Fitting a nanobody to a bacterial CHC2 zinc finger protein

A surface that mixes oily side chains, charges and exposed backbone poses a chemical problem: a binder must cover the nonpolar parts while replacing the hydrogen bonds that the polar parts lose with water. Here that surface belongs to a bacterial CHC2-type zinc finger domain-containing protein, and the binder is a nanobody. All structures and effects come from computer prediction, and none has been checked by experiment.

The target sequence is: MPSIDFAWVRSRISIQQVLELMNFQPHRRTGYELRGVCPIHGSTRATSRSFAVNLQKNAFRCFSCGAQGNQLDLWAAVRQQPLYEATVDLCQRLGESITAASLSNASKPAKPDHRVTGRTAT

The starting nanobody is: EVQLQASGGGLVQAGGSLRLSCAASGSSIIGITMAWYRQSPGKERELVAKSRGGRTEYADSVKGRFTISNDAAKNTVDLQMNSLKPEDTAVYYCNAFLYVPGRGGYDTLDVWGQGTQVTVSS

Backbone model:
């Protein structure tokens, strides 16, 4: 498996970009803090504000389910994938490299298997 | 369920143009993030262009040359590729992505079409 430079990826991808990819709709914004419905555990109540995001720190926390972390942890939780696989997926969707060196030919595997399974809607 | 069918690939000389089309069935593409990716041999799959709700984003390598567009009447998302270069040679894939807010990703759509080969000769 190619190595991931997680610090590099966090410097290139903001939590705001992840939230936009998820079509997150905050109920409240105060400065750099957002509040809204947790995208990880969800809620049937549209007024839930248990999910907090700090856009400056690239951090989230849900006061209901206890999930917390940075933007990579958020994507991994939402996709229900291990951090490595979720980070690769996120970088591909946002057009970012997994390292500053752009080592695209390391190990050569692309996600053709994902394409085959992706023909089945979830 | 959603199915995607990509077409329009072929062989073209450098400087030429091609138009790829991704036809969706099983659901309207309205509100869905539609994207084109490409993969060259020995490289990781990379985002080329994406579109949702009239907002578009492009990889830096294709800006000004490629245009993604949708046609709600035909339920298709097209990629117009102009000023093609040999480095644009790849298998091109379309993707439909939708995250359902507040549902914890249970009904997340992430569907891939089959690839269509684009070959740009010098």
């Amino acid at each position: 498996m190619p190595s991931i430079d997680f610090a590099w990826v966090r410097s290139r991808i903001s939590i705001q970009q992840v939230l936009e990819l998820m079509n997150f709709q905050p109920h409240r914004r105060t400065g750099y803090e957002l509040r809204g419905v947790c995208p990880i555990h969800g809620s049937t109540r549209a007024t839930s504000r248990s999910f907090a995001v700090n856009l400056q720190k690239n951090a989230f926390r849900c006061f209901s389910c206890g999930a917390q972390g940075n933007q990579l942890d958020l994507w991994a939780a939402v996709r229900q994938q291990p951090l490595y696989e979720a980070t690769v997926d996120l970088c591909q969707r946002l057009g970012e490299s997994i390292t500053a060196a752009s080592l695209s030919n390391a190990s050569k595997p692309a996600k053709p298997d994902h394409r085959v399974t992706g023909r089945t809607a979830t | 369920e959603v199915q995607l069918q990509a077409s329009g690939g072929g062989l073209v000389q450098a400087g030429g143009s091609l138009r790829l089309s991704c036809a969706a069935s099983g659901s309207s593409i309205i509100g869905i993030t539609m994207a084109w990716y490409r993969q060259s041999p020995g490289k990781e799959r990379e985002l080329v262009a994406k579109s949702r709700g009239g907002r578009t984003e492009y990889a830096d390598s294709v800006k000004g040359r490629f245009t993604i567009s949708n046609d709600a009447a035909k339920n298709t998302v097209d990629l117009q590729m102009n000023s093609l270069k040999p480095e644009d040679t790849a298998v091109y894939y379309c993707n439909a992505f939708l995250y359902v807010p507040g549902r914890g990703g249970y009904d997340t759509l992430d569907v891939w079409g089959q690839g269509t080969q684009v070959t740009v000769s010098s």

Numbering runs sequentially along each chain, without an antibody numbering scheme. Each step mutates the template, meaning the best binder so far, and is compared with it.

The first step changes Phe97 to Leu in the binder's CDR3 loop, where the ring rests against the target's Trp75 and Arg93. The variant is predicted to lose a great deal of affinity, and the template stands. No reliable bound arrangement emerges. Leucine is nonpolar too, so the site probably needs the size or flat face of the ring.

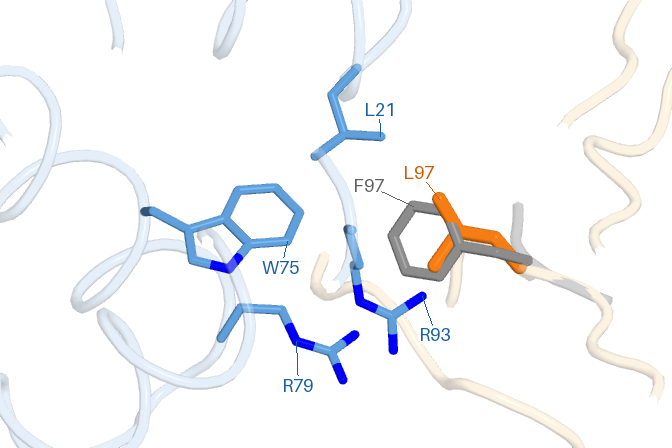
Phe97 to Leu on the template's pose, near target Trp75 and Arg93, with the old side chain gray, the new one orange and target residues blue. Here and below, any dashes link polar atoms that lie close in one sampled model; the text counts only contacts that most of the models share.

Step two combines Arg52 to Ala, Asn95 to Gln and Arg103 to Tyr. Arg52, in CDR2, hydrogen bonds to the target's Asn23 and Glu20 backbone, Asn95 bonds to target Arg93, and Arg103 grazes target Thr44. Judged against the template, the variant's modelled hold is far looser, and it is dropped. It cannot be placed with confidence. Disturbed hydrogen bonds are a plausible cause, but no single mutation can be blamed.

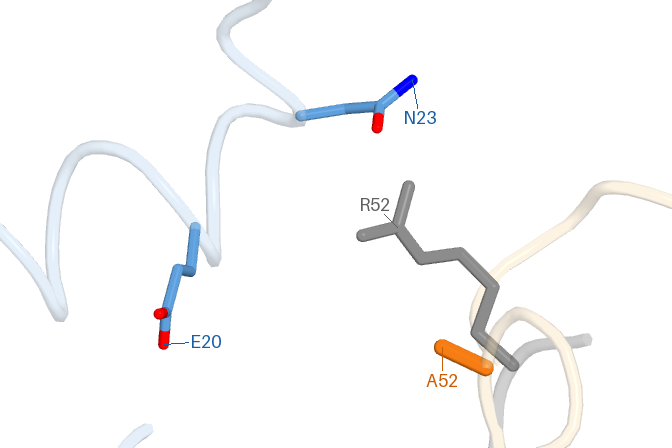
Arg52 to Ala on the template's pose, with target Glu20 and Asn23.

Step three changes Tyr99 to Val. The tyrosine lies against the target's Met22, Pro39 and Val78 and hydrogen bonds to the Pro39 backbone. The predicted interaction gains greatly in strength, and this variant becomes the template. The binder shifts: Val99 keeps contact with Met22 and bonds through its backbone to target Asn23, while binder Tyr106 settles onto Met22 and Pro39. Removing the rigid ring may let the loop seat better.

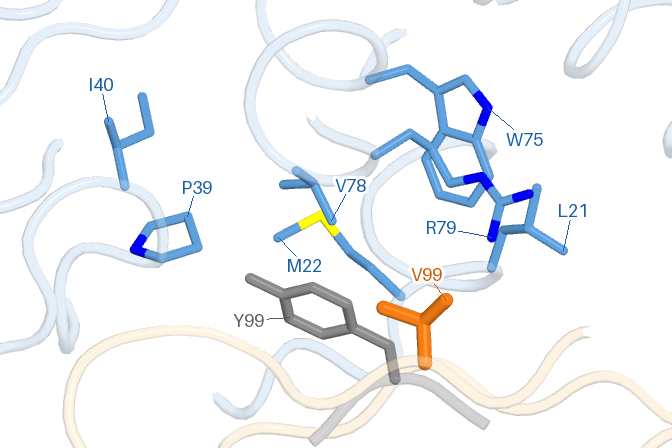
Tyr99 to Val, with target Met22, Pro39 and Val78.

Step four changes Thr108 to Tyr, at a CDR3 position that only brushes the target's Val78 and Arg79. The computed affinity falls sharply, so threonine stays. The new ring does lean on Arg79, but the binder moves, suggesting that the added contact comes at the expense of the overall fit.

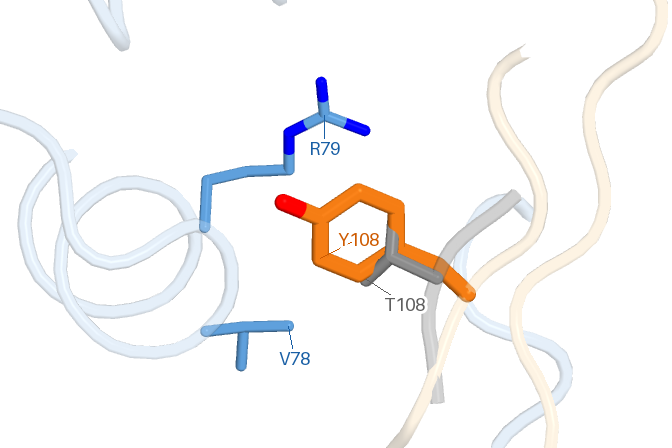
Thr108 to Tyr, with target Val78 and Arg79.

Step five combines Pro101 to Asn, Gly104 to Ala and Tyr106 to Gly. Pro101 is just in reach of target Asn23, Gly104 skims target His41 and Gly42, and Tyr106 covers target Met22 and Pro39. The expected hold is firmer, and all three mutations enter the template. Asn101 hydrogen bonds to the backbone of Met22 and Asn23, while Ala104 and Gly106 make only glancing contact. Binder Glu44, in the framework, also gains bonds to target Ser97 and Ile98. Asparagine supplies hydrogen bond donors that proline lacks, which may help, although the credit cannot be divided.

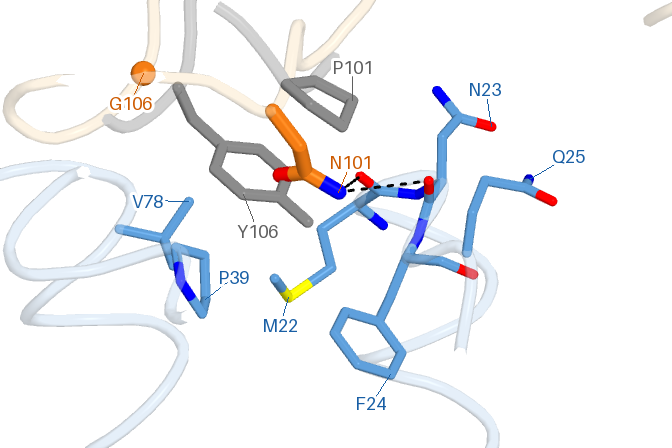
Tyr106 to Gly and Pro101 to Asn, with target Met22, Asn23 and Pro39.

Step six changes the binder's Leu98 to Ile, where leucine has no lasting contact with the target. The modelled interaction weakens, and the template keeps leucine. Isoleucine only grazes target Asn23, and binder Glu44 loses its new contacts. Branching next to the backbone may alter how the loop sits.

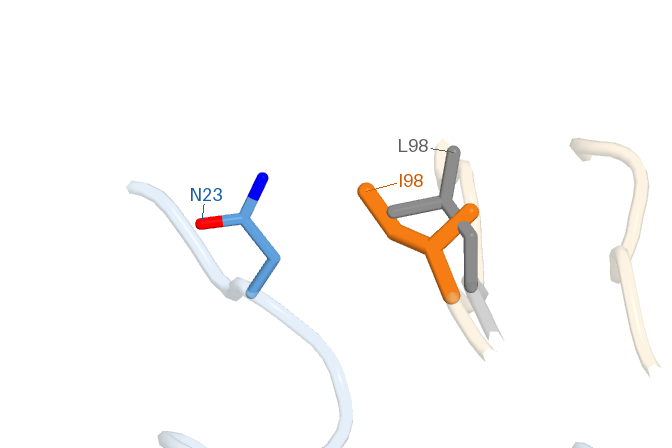
Leu98 to Ile, with target Asn23.

Step seven combines Phe97 to Pro, Gly102 to Pro and Arg103 to Gly. Phe97 now nestles among the target's Leu21, Trp75, Arg79 and Arg93, while the other two lightly touch the target around Gly42. The variant is predicted to lose much of its affinity and is set aside. It finds no convincing position. Losing the ring could suffice, given step one, but two new prolines may also distort the loop.

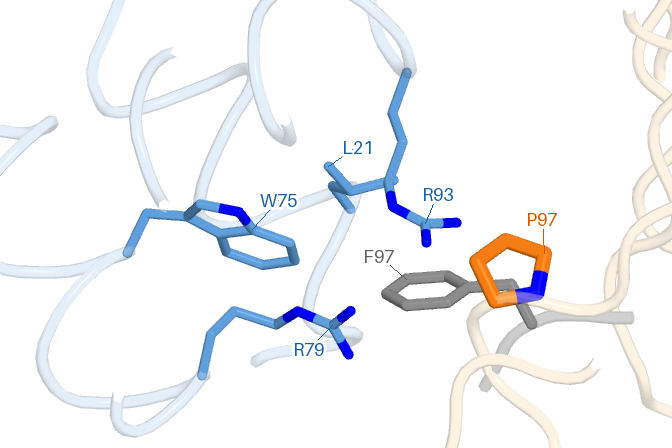
Phe97 to Pro on the template's pose, with target Leu21, Trp75, Arg79 and Arg93.

Step eight changes Arg103 to Glu alone. The arginine makes only faint contact with the target's Gly42 and Ser43. The computed hold is much looser than the template's, so arginine remains. No dependable complex forms. Charge reversal may be responsible, but such light contacts do not explain so large an effect.

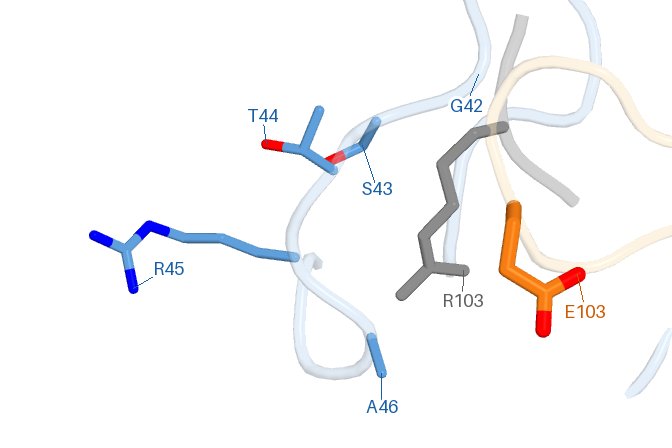
Arg103 to Glu on the template's pose, with target Gly42 and Ser43.

Step nine combines Arg52 to Asn, Phe97 to Met and Arg103 to Thr. These residues respectively bond to target Asn23, fill the site by target Trp75, and skim target Gly42 and Ser43. The predicted interaction loses considerable strength, and none of the three is kept. The binder's placement is uncertain. Positions 97 and 103 have each proved sensitive alone, so either could account for this.

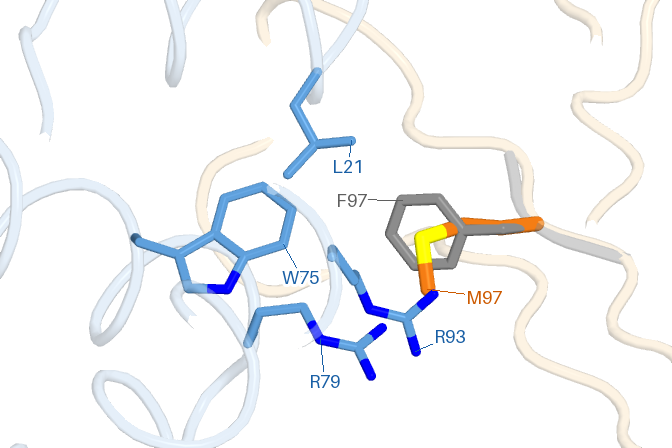
Phe97 to Met on the template's pose, with target Leu21, Trp75, Arg79 and Arg93.

Step ten changes Asp110 to Met. This CDR3 aspartate forms salt bridges with the target's Arg79 and Arg93, though it also sits near the like charge of target Asp89. Expected affinity drops steeply, and the template is unchanged. The variant yields no trustworthy complex. Pairing with two arginines probably outweighs any repulsion from Asp89.

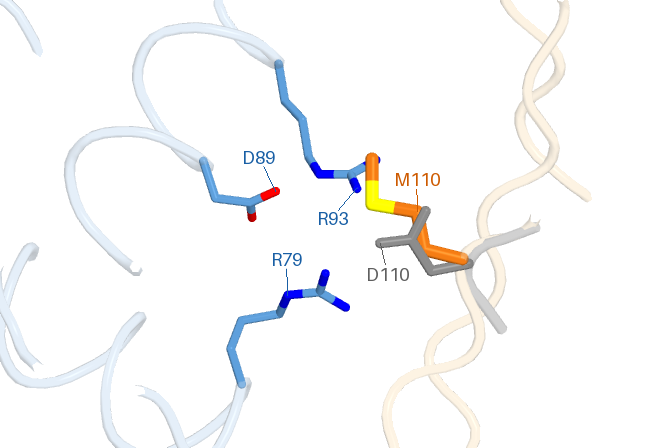
Asp110 to Met on the template's pose, with target Arg79, Asp89 and Arg93.

Step eleven changes Val99 to Tyr, restoring the original residue in the altered loop. Valine here contacts the target's Met22, Trp75 and Val78. The modelled hold is looser, so valine is retained. Tyrosine regains its bond to the target's Pro39 backbone but leaves Trp75, and the binder shifts, losing the bonds from its Asn95 to target Arg93 and its Asn101 to target Met22. Again the ring seems to fit at its neighbors' expense.

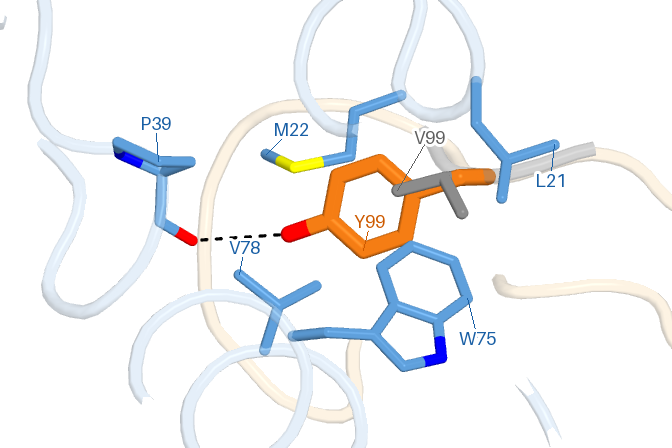
Val99 to Tyr, with target Met22, Pro39, Trp75 and Val78.

Step twelve changes Val99 to Met, starting from the same contacts with target Met22, Trp75 and Val78. The computed interaction gains strength, and Met99 joins the template. Methionine keeps all three contacts, reaches target Arg79 and bonds through its backbone to target Asn23. As the binder shifts, its Asn101 pairs backbone to backbone with Met22, and framework Arg45 and Leu47 meet target Gln92 and Gly95, although Glu44 leaves target Ser97 and Ile98. A long, flexible chain can probably follow this surface where a stiff ring cannot.

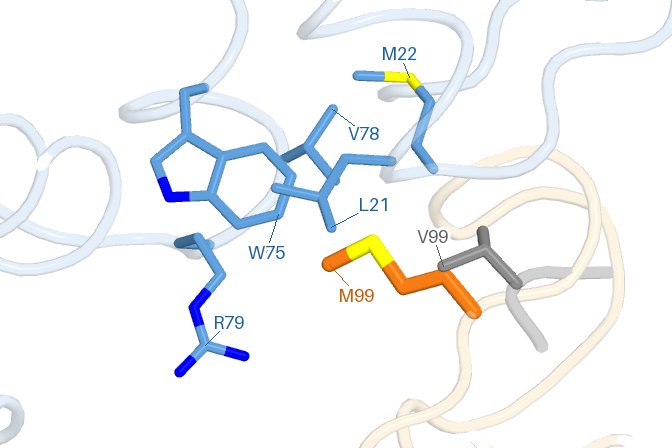
Val99 to Met, with target Met22, Trp75, Val78 and Arg79.

Step thirteen combines Lys50 to Ser, Arg52 to Leu and Gly102 to Ser. Lys50 hydrogen bonds to the target's Arg93 backbone, Arg52 to its Asn23, and Gly102 to its Met22 backbone. Predicted affinity falls a long way, and the variant is discarded. No well-defined complex results. Two long hydrogen bond donors disappear and the loop may stiffen, but these effects cannot be separated.

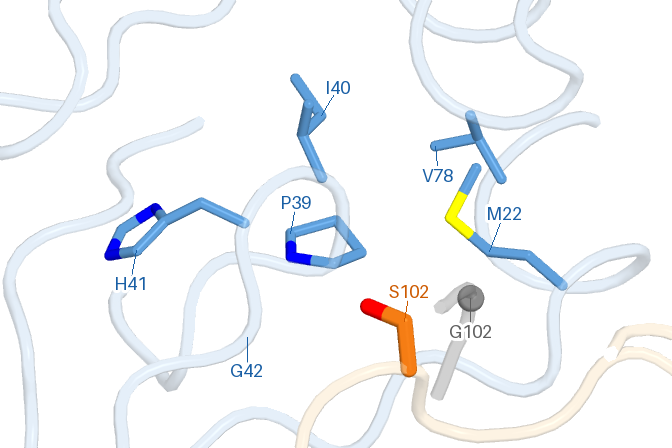
Gly102 to Ser on the template's pose, with target Met22, Pro39 and Val78.

Step fourteen changes Phe97 to Trp, where the ring sits against the target's Leu21, Trp75 and Arg93. The expected hold is far looser, so phenylalanine stays. Tryptophan keeps those contacts, touches target Arg79 and bonds to the Leu21 backbone, yet the binder moves and its Arg45 loses the bond to target Gln92. With leucine also disfavored, the site appears to select for shape, and tryptophan may be too large.

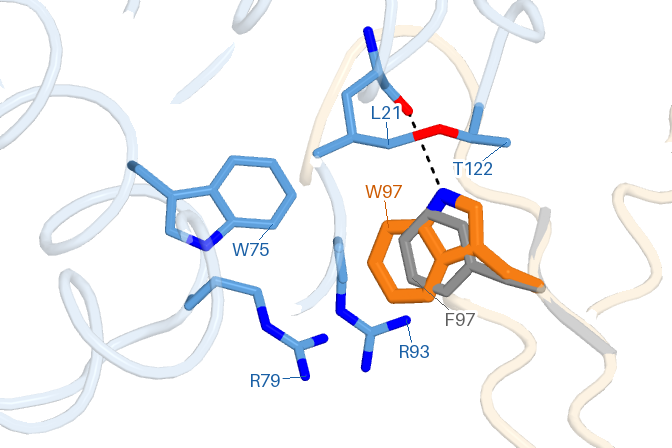
Phe97 to Trp, with the template laid onto the new pose, near target Leu21, Trp75 and Arg93.

Step fifteen changes Thr108 to Asn, where threonine lightly touches target Arg79. The modelled interaction loses strength, and the mutation is not kept. Asparagine makes no persistent contact. Binder Ala104 gains contact with target Gln80, but Asn101 loses contacts with target Asn23 and Phe24, and Arg103 loses a backbone bond to target Pro39. Since tyrosine also fares worse here, threonine may help shape the loop.

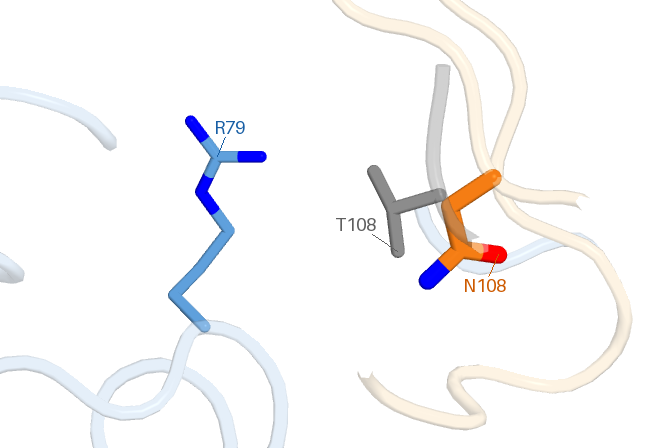
Thr108 to Asn, with target Arg79.

The best design overall comes from step twelve and is predicted to bind far better than the start. It carries Tyr99 to Met, Pro101 to Asn, Gly104 to Ala and Tyr106 to Gly.

Its sequence is: EVQLQASGGGLVQAGGSLRLSCAASGSSIIGITMAWYRQSPGKERELVAKSRGGRTEYADSVKGRFTISNDAAKNTVDLQMNSLKPEDTAVYYCNAFLMVNGRAGGDTLDVWGQGTQVTVSS

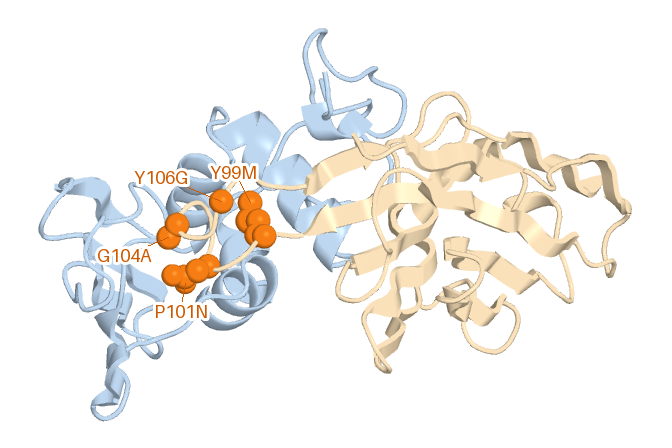
The final complex, with the target pale blue, the binder pale orange and the side chains that differ from the start as orange spheres.

The predictions favor a binder whose CDR3 carries most of the interface. They call for phenylalanine at 97 against the target's Leu21, Trp75 and Arg93, a flexible nonpolar chain at 99 over its Met22, Trp75 and Val78, and a negative charge at 110 between its Arg79 and Arg93. Binder Asn101 and Gly102 bond to the target backbone around Met22, and Arg103, in the final design, reaches target Pro39, Ile40 and Gln80. Binder Lys50, Arg52 and Asn95 add hydrogen bonds, though none was tested alone.

The predictions argue against resizing the ring at 97, placing tyrosine at 99, reversing the charge at 103 or removing it at 110. They also favor leaving Leu98 and Thr108 in place, since even residues that hardly meet the target can influence how the rest of the binder fits.